The target was a phosphoribulokinase/uridine kinase domain-containing protein from Pseudomonadota.

Target sequence: MIEKDVERVCDLISSRRQVGGRTIVAIAGPPASGKSTLARLVVRSLNTQQDSAVPHATLVPMDGYHLDNRQLEARGSLARKGAPETFDAVGFCTAIKGLRSAEHEVFHPKFDRQLDMSIANAIAVHPETPIVVVEGNYLLMDDDPWRSLADVFTVSVFVSPTLEELVSRLQQRWIKHGFDPETALDRTTTNDLPNAELVIGNSRKADLTLNQNYTELGTHHVF

Starting minibinder sequence: MTLHEQMMQELLDLFIEYAHKRLGIMLRNKRNGGSTAELDAEIDPLHAEFKRRVRAIMEKYERMS

The two are predicted to dock like this:
């Protein structure tokens, strides 16, 4: 299942690559869609059997561009962490546009979930690395500043679970964090679902949409 | 299926119903160029009813346990 999706993404990348140019790949989708797992596996697959000290592909997640919690608190936005306005969107878009023509090693932040903060300069992108996979919720959004990325991506992928599957994954996430069902529903409905709805409703069409063949979950719900 | 599992399934079904209605409202508002205030006016009563139904389901299962 996910292995077949990894193969489909890798095949698309191969068909779109031009020798001597850098390929920038977008893997987008709502929160809890599985896009992060897909992105990691795609990069691992692209790097398999490579006989080089330079990575063939490098993953650049958008979540390293979260505004710090102290900034969010100062703005009254901490409860909305994960929404588009809670990222350094301009800084991220500028950095991603720079990847196409970068002639030097560049560095990107990485989000550390245990520390709940971004770690500066934690991801290195070597100038000779031909493929950069960018993963994030809002990469295909048709609003500024995200819209400015439209011409950057050589390949775009959108992971689109059914609404039922997405809702179930969002709720289960909070229950696993120890919240009772009422609190889990509140967390999901006040932040995660609005963020997911924004992505679902406002993203431009990707070159490849995954999970379109998911069976409708509306008649069979498993908790 | 345990009482807890039954409760969680009912809550999930209610949550999915709410999410579908909410998404439809948001998409219509965006298509029609609606304001944030107009969107909130439609969402707020839907969300309030959702919260009441969540509480009612949980109270139902509390009485059964």

All structures and outcomes described here were predicted by a computational model, and none was verified by measurement.

## Mutant 1: R22F

R22F, in the binder's first helix, was predicted to weaken binding relative to the starting design. Arg22 had rested against the target's Glu197 and formed a salt bridge with it, a pairing of opposite charges. Phenylalanine has no charge to offer, and its ring settled against the target's Leu193 instead. The binder also shifted, losing contacts with target residues Leu163, Glu164 and Ser168, which suggested that the arginine helped hold the whole helix in place. The starting design remained the running best.

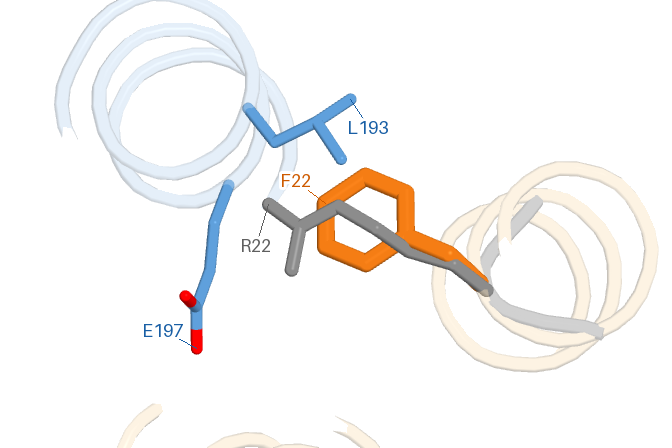
R22F near target residues Leu193 and Glu197, with the old binder laid onto the new pose, the old side chain in gray, the new one in orange and the target's residues in blue. Each close-up shows one of several predicted models, with close polar atoms joined by dashes; only those that persist from model to model count as bonds in the text.

## Mutant 2: R22K

Lysine at the same position, R22K, was expected to reduce affinity sharply. Where arginine had paired with the target's Glu197, the mutant could not be placed reliably on the target at all. Lysine keeps the positive charge, so charge alone was apparently insufficient. Arginine's longer reach and its flat guanidinium group, which can engage both oxygens of a carboxylate, may have been what mattered. The mutation was dropped.

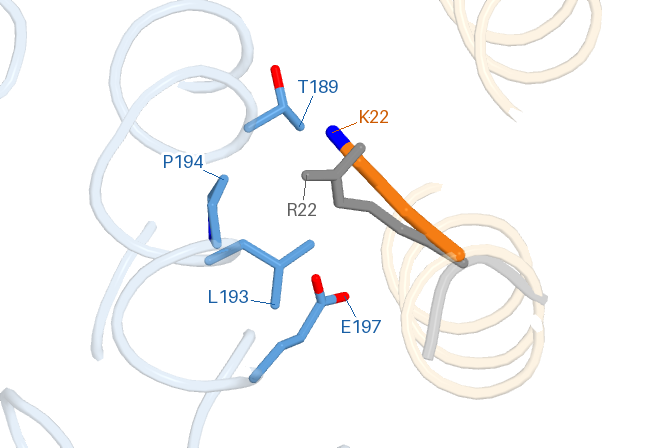
R22K laid onto the earlier design's pose, with target residues Thr189, Leu193, Pro194 and Glu197.

## Mutant 3: S35T

S35T, in the loop between the binder's helices, was predicted to be harmless but no help. Neither serine nor the slightly bulkier threonine made lasting contact with the target. Elsewhere, binder Phe15 gained contact with target Leu193, while binder Lys30 stopped packing against target Asn202. The running best was unchanged.

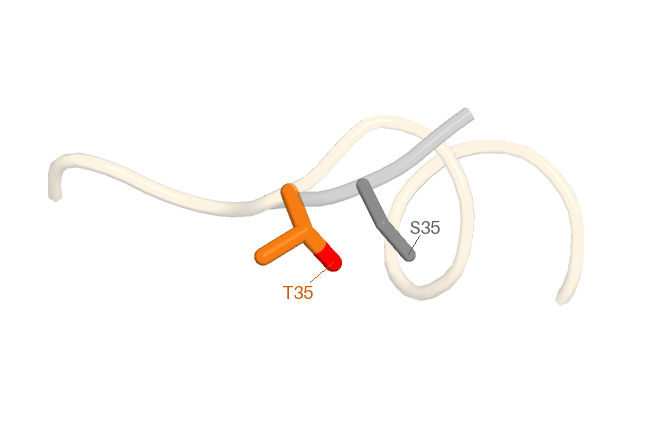
S35T, with no target residue near enough to be drawn.

## Mutant 4: D13S

Predicted binding stayed about the same with D13S. Although Asp13 belonged to the binder's first helix, it did not engage the target steadily, and neither did serine, so its negative charge seemed dispensable. Binder Leu12 lost contact with target Ser168, as did binder Phe50 with target Leu185, at no evident cost. The mutation was not kept.

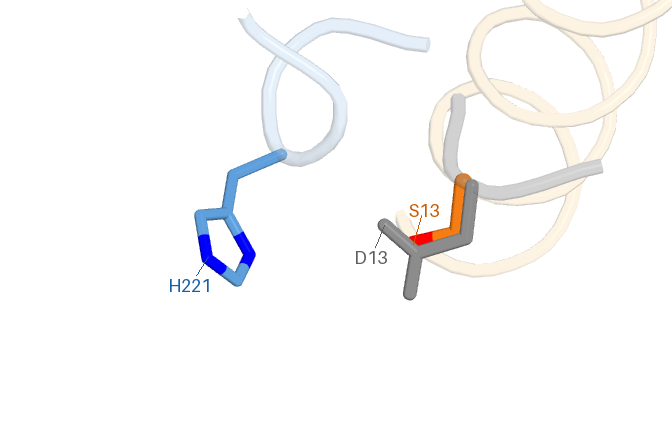
D13S, shown with the target's His221.

## Mutant 5: I16Y

I16Y was predicted to be harmful. On the binder's first helix, Ile16 had fitted against target residues Glu164 and Val167, whereas tyrosine met Leu163 and Val167 in a shifted pose. Binder residues Met8 and Leu12 now reached the target's Trp174 but gave up its Ile175 and Ser168, respectively, and binder Ala19 parted from target Leu163. The aromatic ring was probably too large for the space isoleucine had filled, and the new contacts did not appear to make up for the displacement. Ile16 stayed.

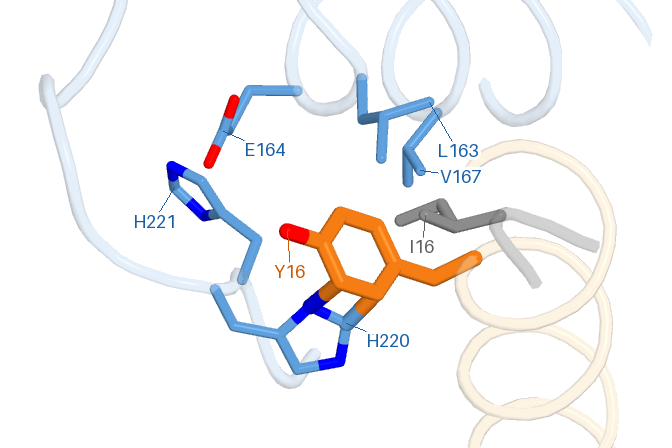
I16Y among target residues Leu163, Glu164, Val167, His220 and His221.

## Mutant 6: K30E

The charge reversal K30E was expected to leave affinity essentially unchanged. Lys30, late in the binder's first helix, had touched the target's Asn202 and hydrogen-bonded to it, while glutamate lay against the neighboring Gly201. The pose moved and contacts were traded along the helix: binder Arg22, for example, gained a hydrogen bond to the backbone of target Thr189, and binder Ile16 lost target Glu164. Either the gains offset the losses or the lysine's hydrogen bond had contributed little. The starting design was still the running best.

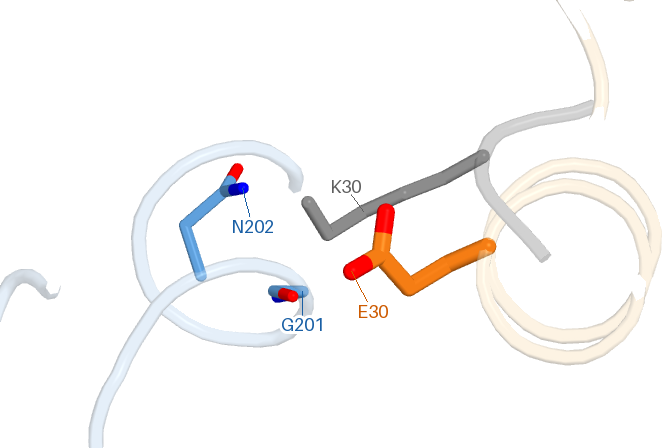
K30E beside the target's Gly201 and Asn202.

## Mutant 7: M26Y

M26Y was predicted to strengthen binding greatly. Met26, one turn beyond Arg22 on the binder's first helix, had contacted only Glu197 of the target. Tyrosine preserved that contact, extended to the target's Leu198 and formed a hydrogen bond with its Asn202. This patch mixed nonpolar and polar groups, and tyrosine plausibly suited both, with a rigid ring to cover the leucine and a hydroxyl able to pair with the asparagine. The mutant became the running best.

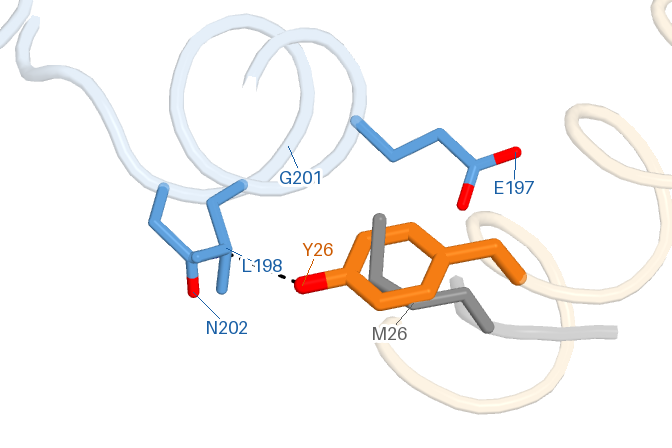
M26Y with target residues Glu197, Leu198, Gly201 and Asn202.

## Mutant 8: T36Q

Added on top of M26Y, T36Q was predicted to be helpful. The position lay at the start of the binder's second helix, where neither threonine nor glutamine held any steady contact with the target. Binder Lys30 picked up target Gly201 and binder Leu11 lost target Leu185, but these changes did not explain the gain. Glutamine generally fits a helix better than the beta-branched threonine, so an effect on the binder's own fold was one possibility. T36Q was carried forward.

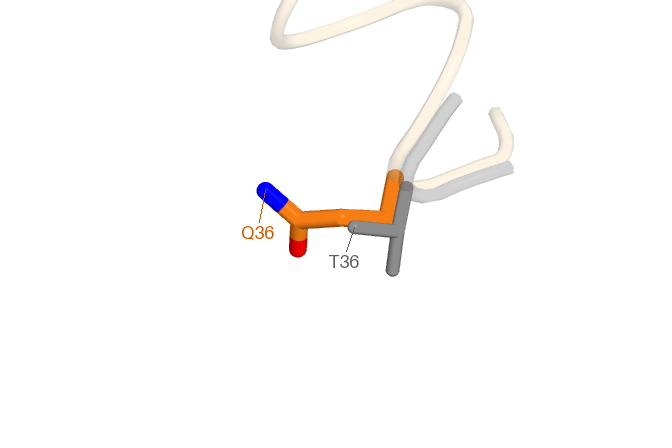
T36Q, with no target residue close enough to appear.

## Mutant 9: K21L

K21L made no appreciable difference to predicted binding. Neither the charged lysine nor the hydrophobic leucine engaged the target consistently from this site on the first helix. Nearby, binder His20 gained a hydrogen bond to target Glu164, and binder Tyr18 lost touch with target Leu193. With no target surface to cover, the leucine presumably had little to add, and it was not adopted.

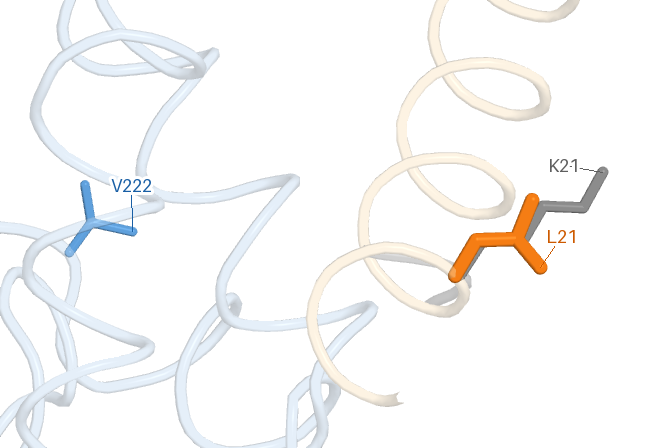
K21L, shown with the target's Val222.

## Mutant 10: R22A

R22A was predicted to be very harmful. In the running best, binder Arg22 lay against the target's Leu193 and Glu197 and made its salt bridge to the latter. With alanine, whose methyl group offers neither reach nor charge, no dependable bound arrangement emerged. Together with the phenylalanine and lysine mutants, this pointed to a need for arginine's particular combination of length, shape and charge. Arg22 was retained.

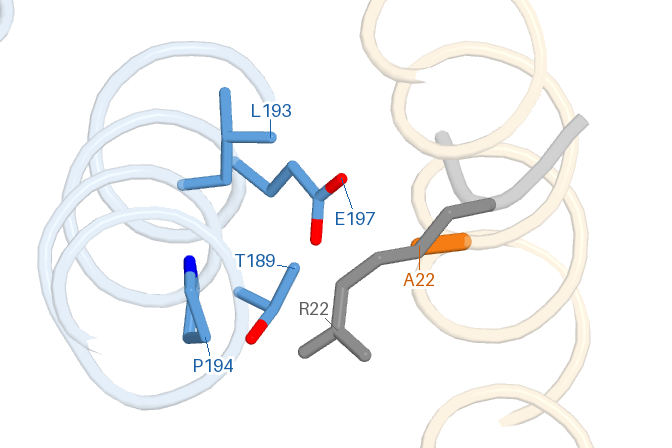
R22A with target residues Thr189, Leu193, Pro194 and Glu197.

## Mutant 11: M8E

Little change in affinity was expected from M8E. Met8, early in the binder's first helix, had leaned on the target's Pro181, and glutamate found no stable partner. Losing that hydrophobic contact without a penalty suggested that this edge of the interface contributed only modestly. The running best kept its methionine.

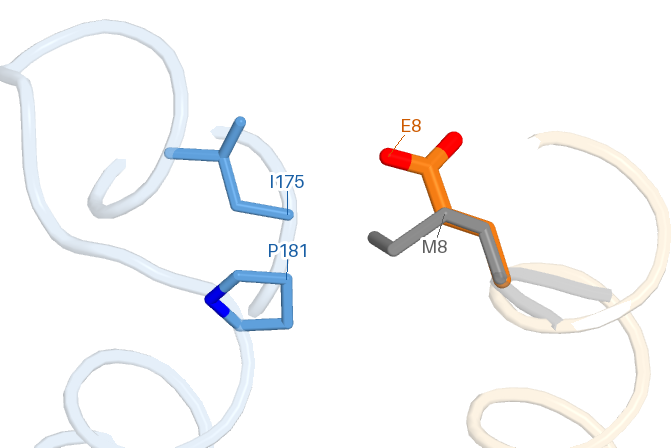
M8E near the target's Ile175 and Pro181.

## Mutant 12: L27Y

L27Y was predicted to weaken binding severely. Leu27, on the binder's first helix, had only grazed the target's Gly201, while tyrosine pressed against its Ile200 and the binder changed position. Binder Met8 and Leu11 gained contacts, but Leu12, Phe15 and Ile16 lost theirs with target residues Ser168, Gln171 and Glu164, respectively. The larger ring may have levered the helix out of its seat, even though tyrosine had fitted well just one position earlier. The mutation was discarded.

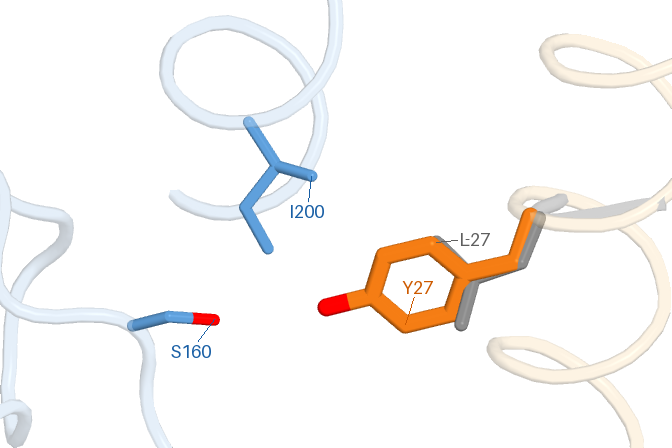
L27Y with target residues Ser160 and Ile200, the old binder laid onto the new pose.

## Mutant 13: F15L

F15L was expected to enhance affinity. From the middle of the binder's first helix, Phe15 had nestled among target residues Val167, Gln171, Leu185, Thr188 and Thr189. Leucine kept all of these except Thr189, and contacts formed between binder Met8 and target Ile175 and between binder Leu11 and target Leu185. A smaller side chain that was still hydrophobic may have let this end of the helix sit more snugly. F15L joined M26Y and T36Q in the running best.

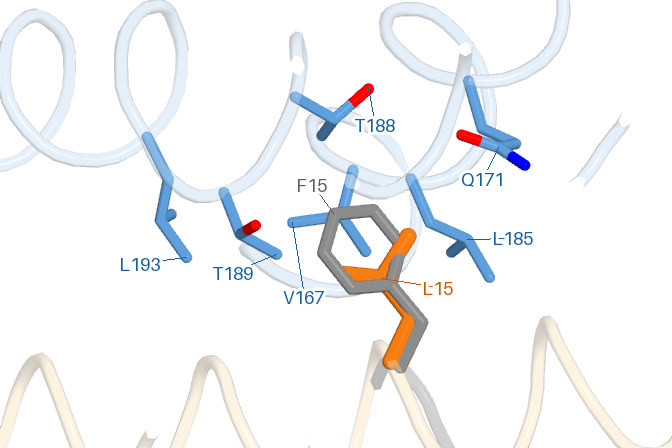
F15L among target residues Val167, Gln171, Leu185, Thr188, Thr189 and Leu193.

## Mutant 14: K30R

K30R was predicted to be harmless, with no real gain. Like lysine, arginine at this binder position touched the target's Asn202 and hydrogen-bonded to it, though it no longer contacted Gly201. Since glutamate had also been tolerated here in the starting design, the site seemed fairly indifferent to charge. Lys30 was left in place.

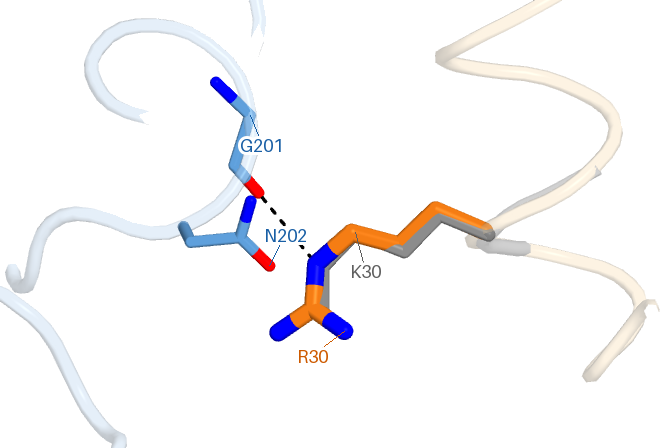
K30R beside the target's Gly201 and Asn202.

## Mutant 15: R52K

R52K, in the binder's second helix, left predicted binding about where it was. Neither side chain had a persistent contact with the target. That probably explained why the same arginine-to-lysine exchange, so costly at position 22, passed unnoticed here. The mutation was not carried forward.

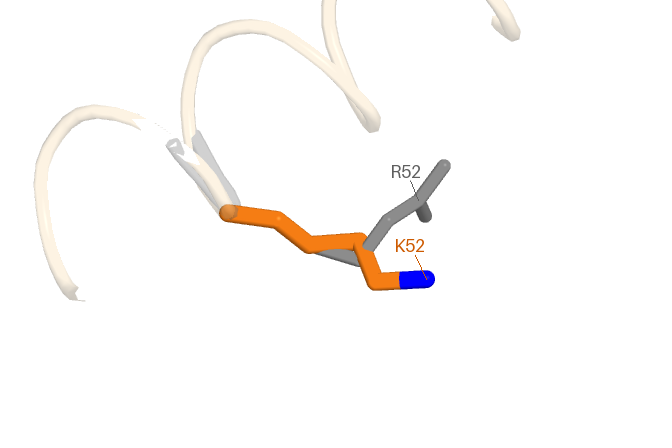
R52K, with no target residue within drawing range.

## The best design and what the target favored

The best design overall combined F15L, M26Y and T36Q. It was predicted to bind far better than the starting design, and its interface was modelled with confidence.

Final sequence: MTLHEQMMQELLDLLIEYAHKRLGIYLRNKRNGGSQAELDAEIDPLHAEFKRRVRAIMEKYERMS

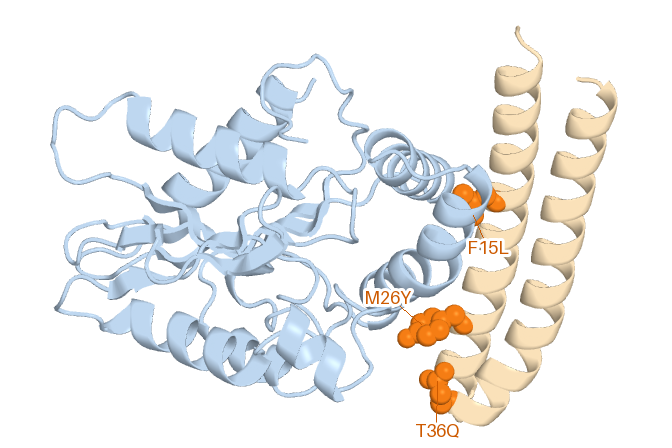
The whole final complex, with the target in pale blue, the binder in pale orange and the side chains changed by F15L, M26Y and T36Q as orange spheres.

The predictions favored a binder that laid its first helix across a helical face of the target, supported from the second helix by Phe50, Val54 and Met58 around target residues Glu182, Leu185 and Thr189. Binder Tyr18, Ala19, His20 and Leu23 filled in around target Leu163, Glu164, Leu193 and Glu197, although none of these supporting positions was varied.

Among the binder positions tested, the clearest preferences were for arginine at 22 to pair with target Glu197, tyrosine at 26 to cover target Leu198 and hydrogen-bond to Asn202, and a compact hydrophobic leucine at 15 between target Val167 and Leu185. Glutamine was favored at 36 without any steady contact, while positions 8, 13, 21, 30, 35 and 52 tolerated the mutations tried. The predictions argued against replacing Arg22, even with lysine, and against putting a bulky tyrosine at 16 or 27, where the smaller aliphatic side chains appeared to keep the helix better seated.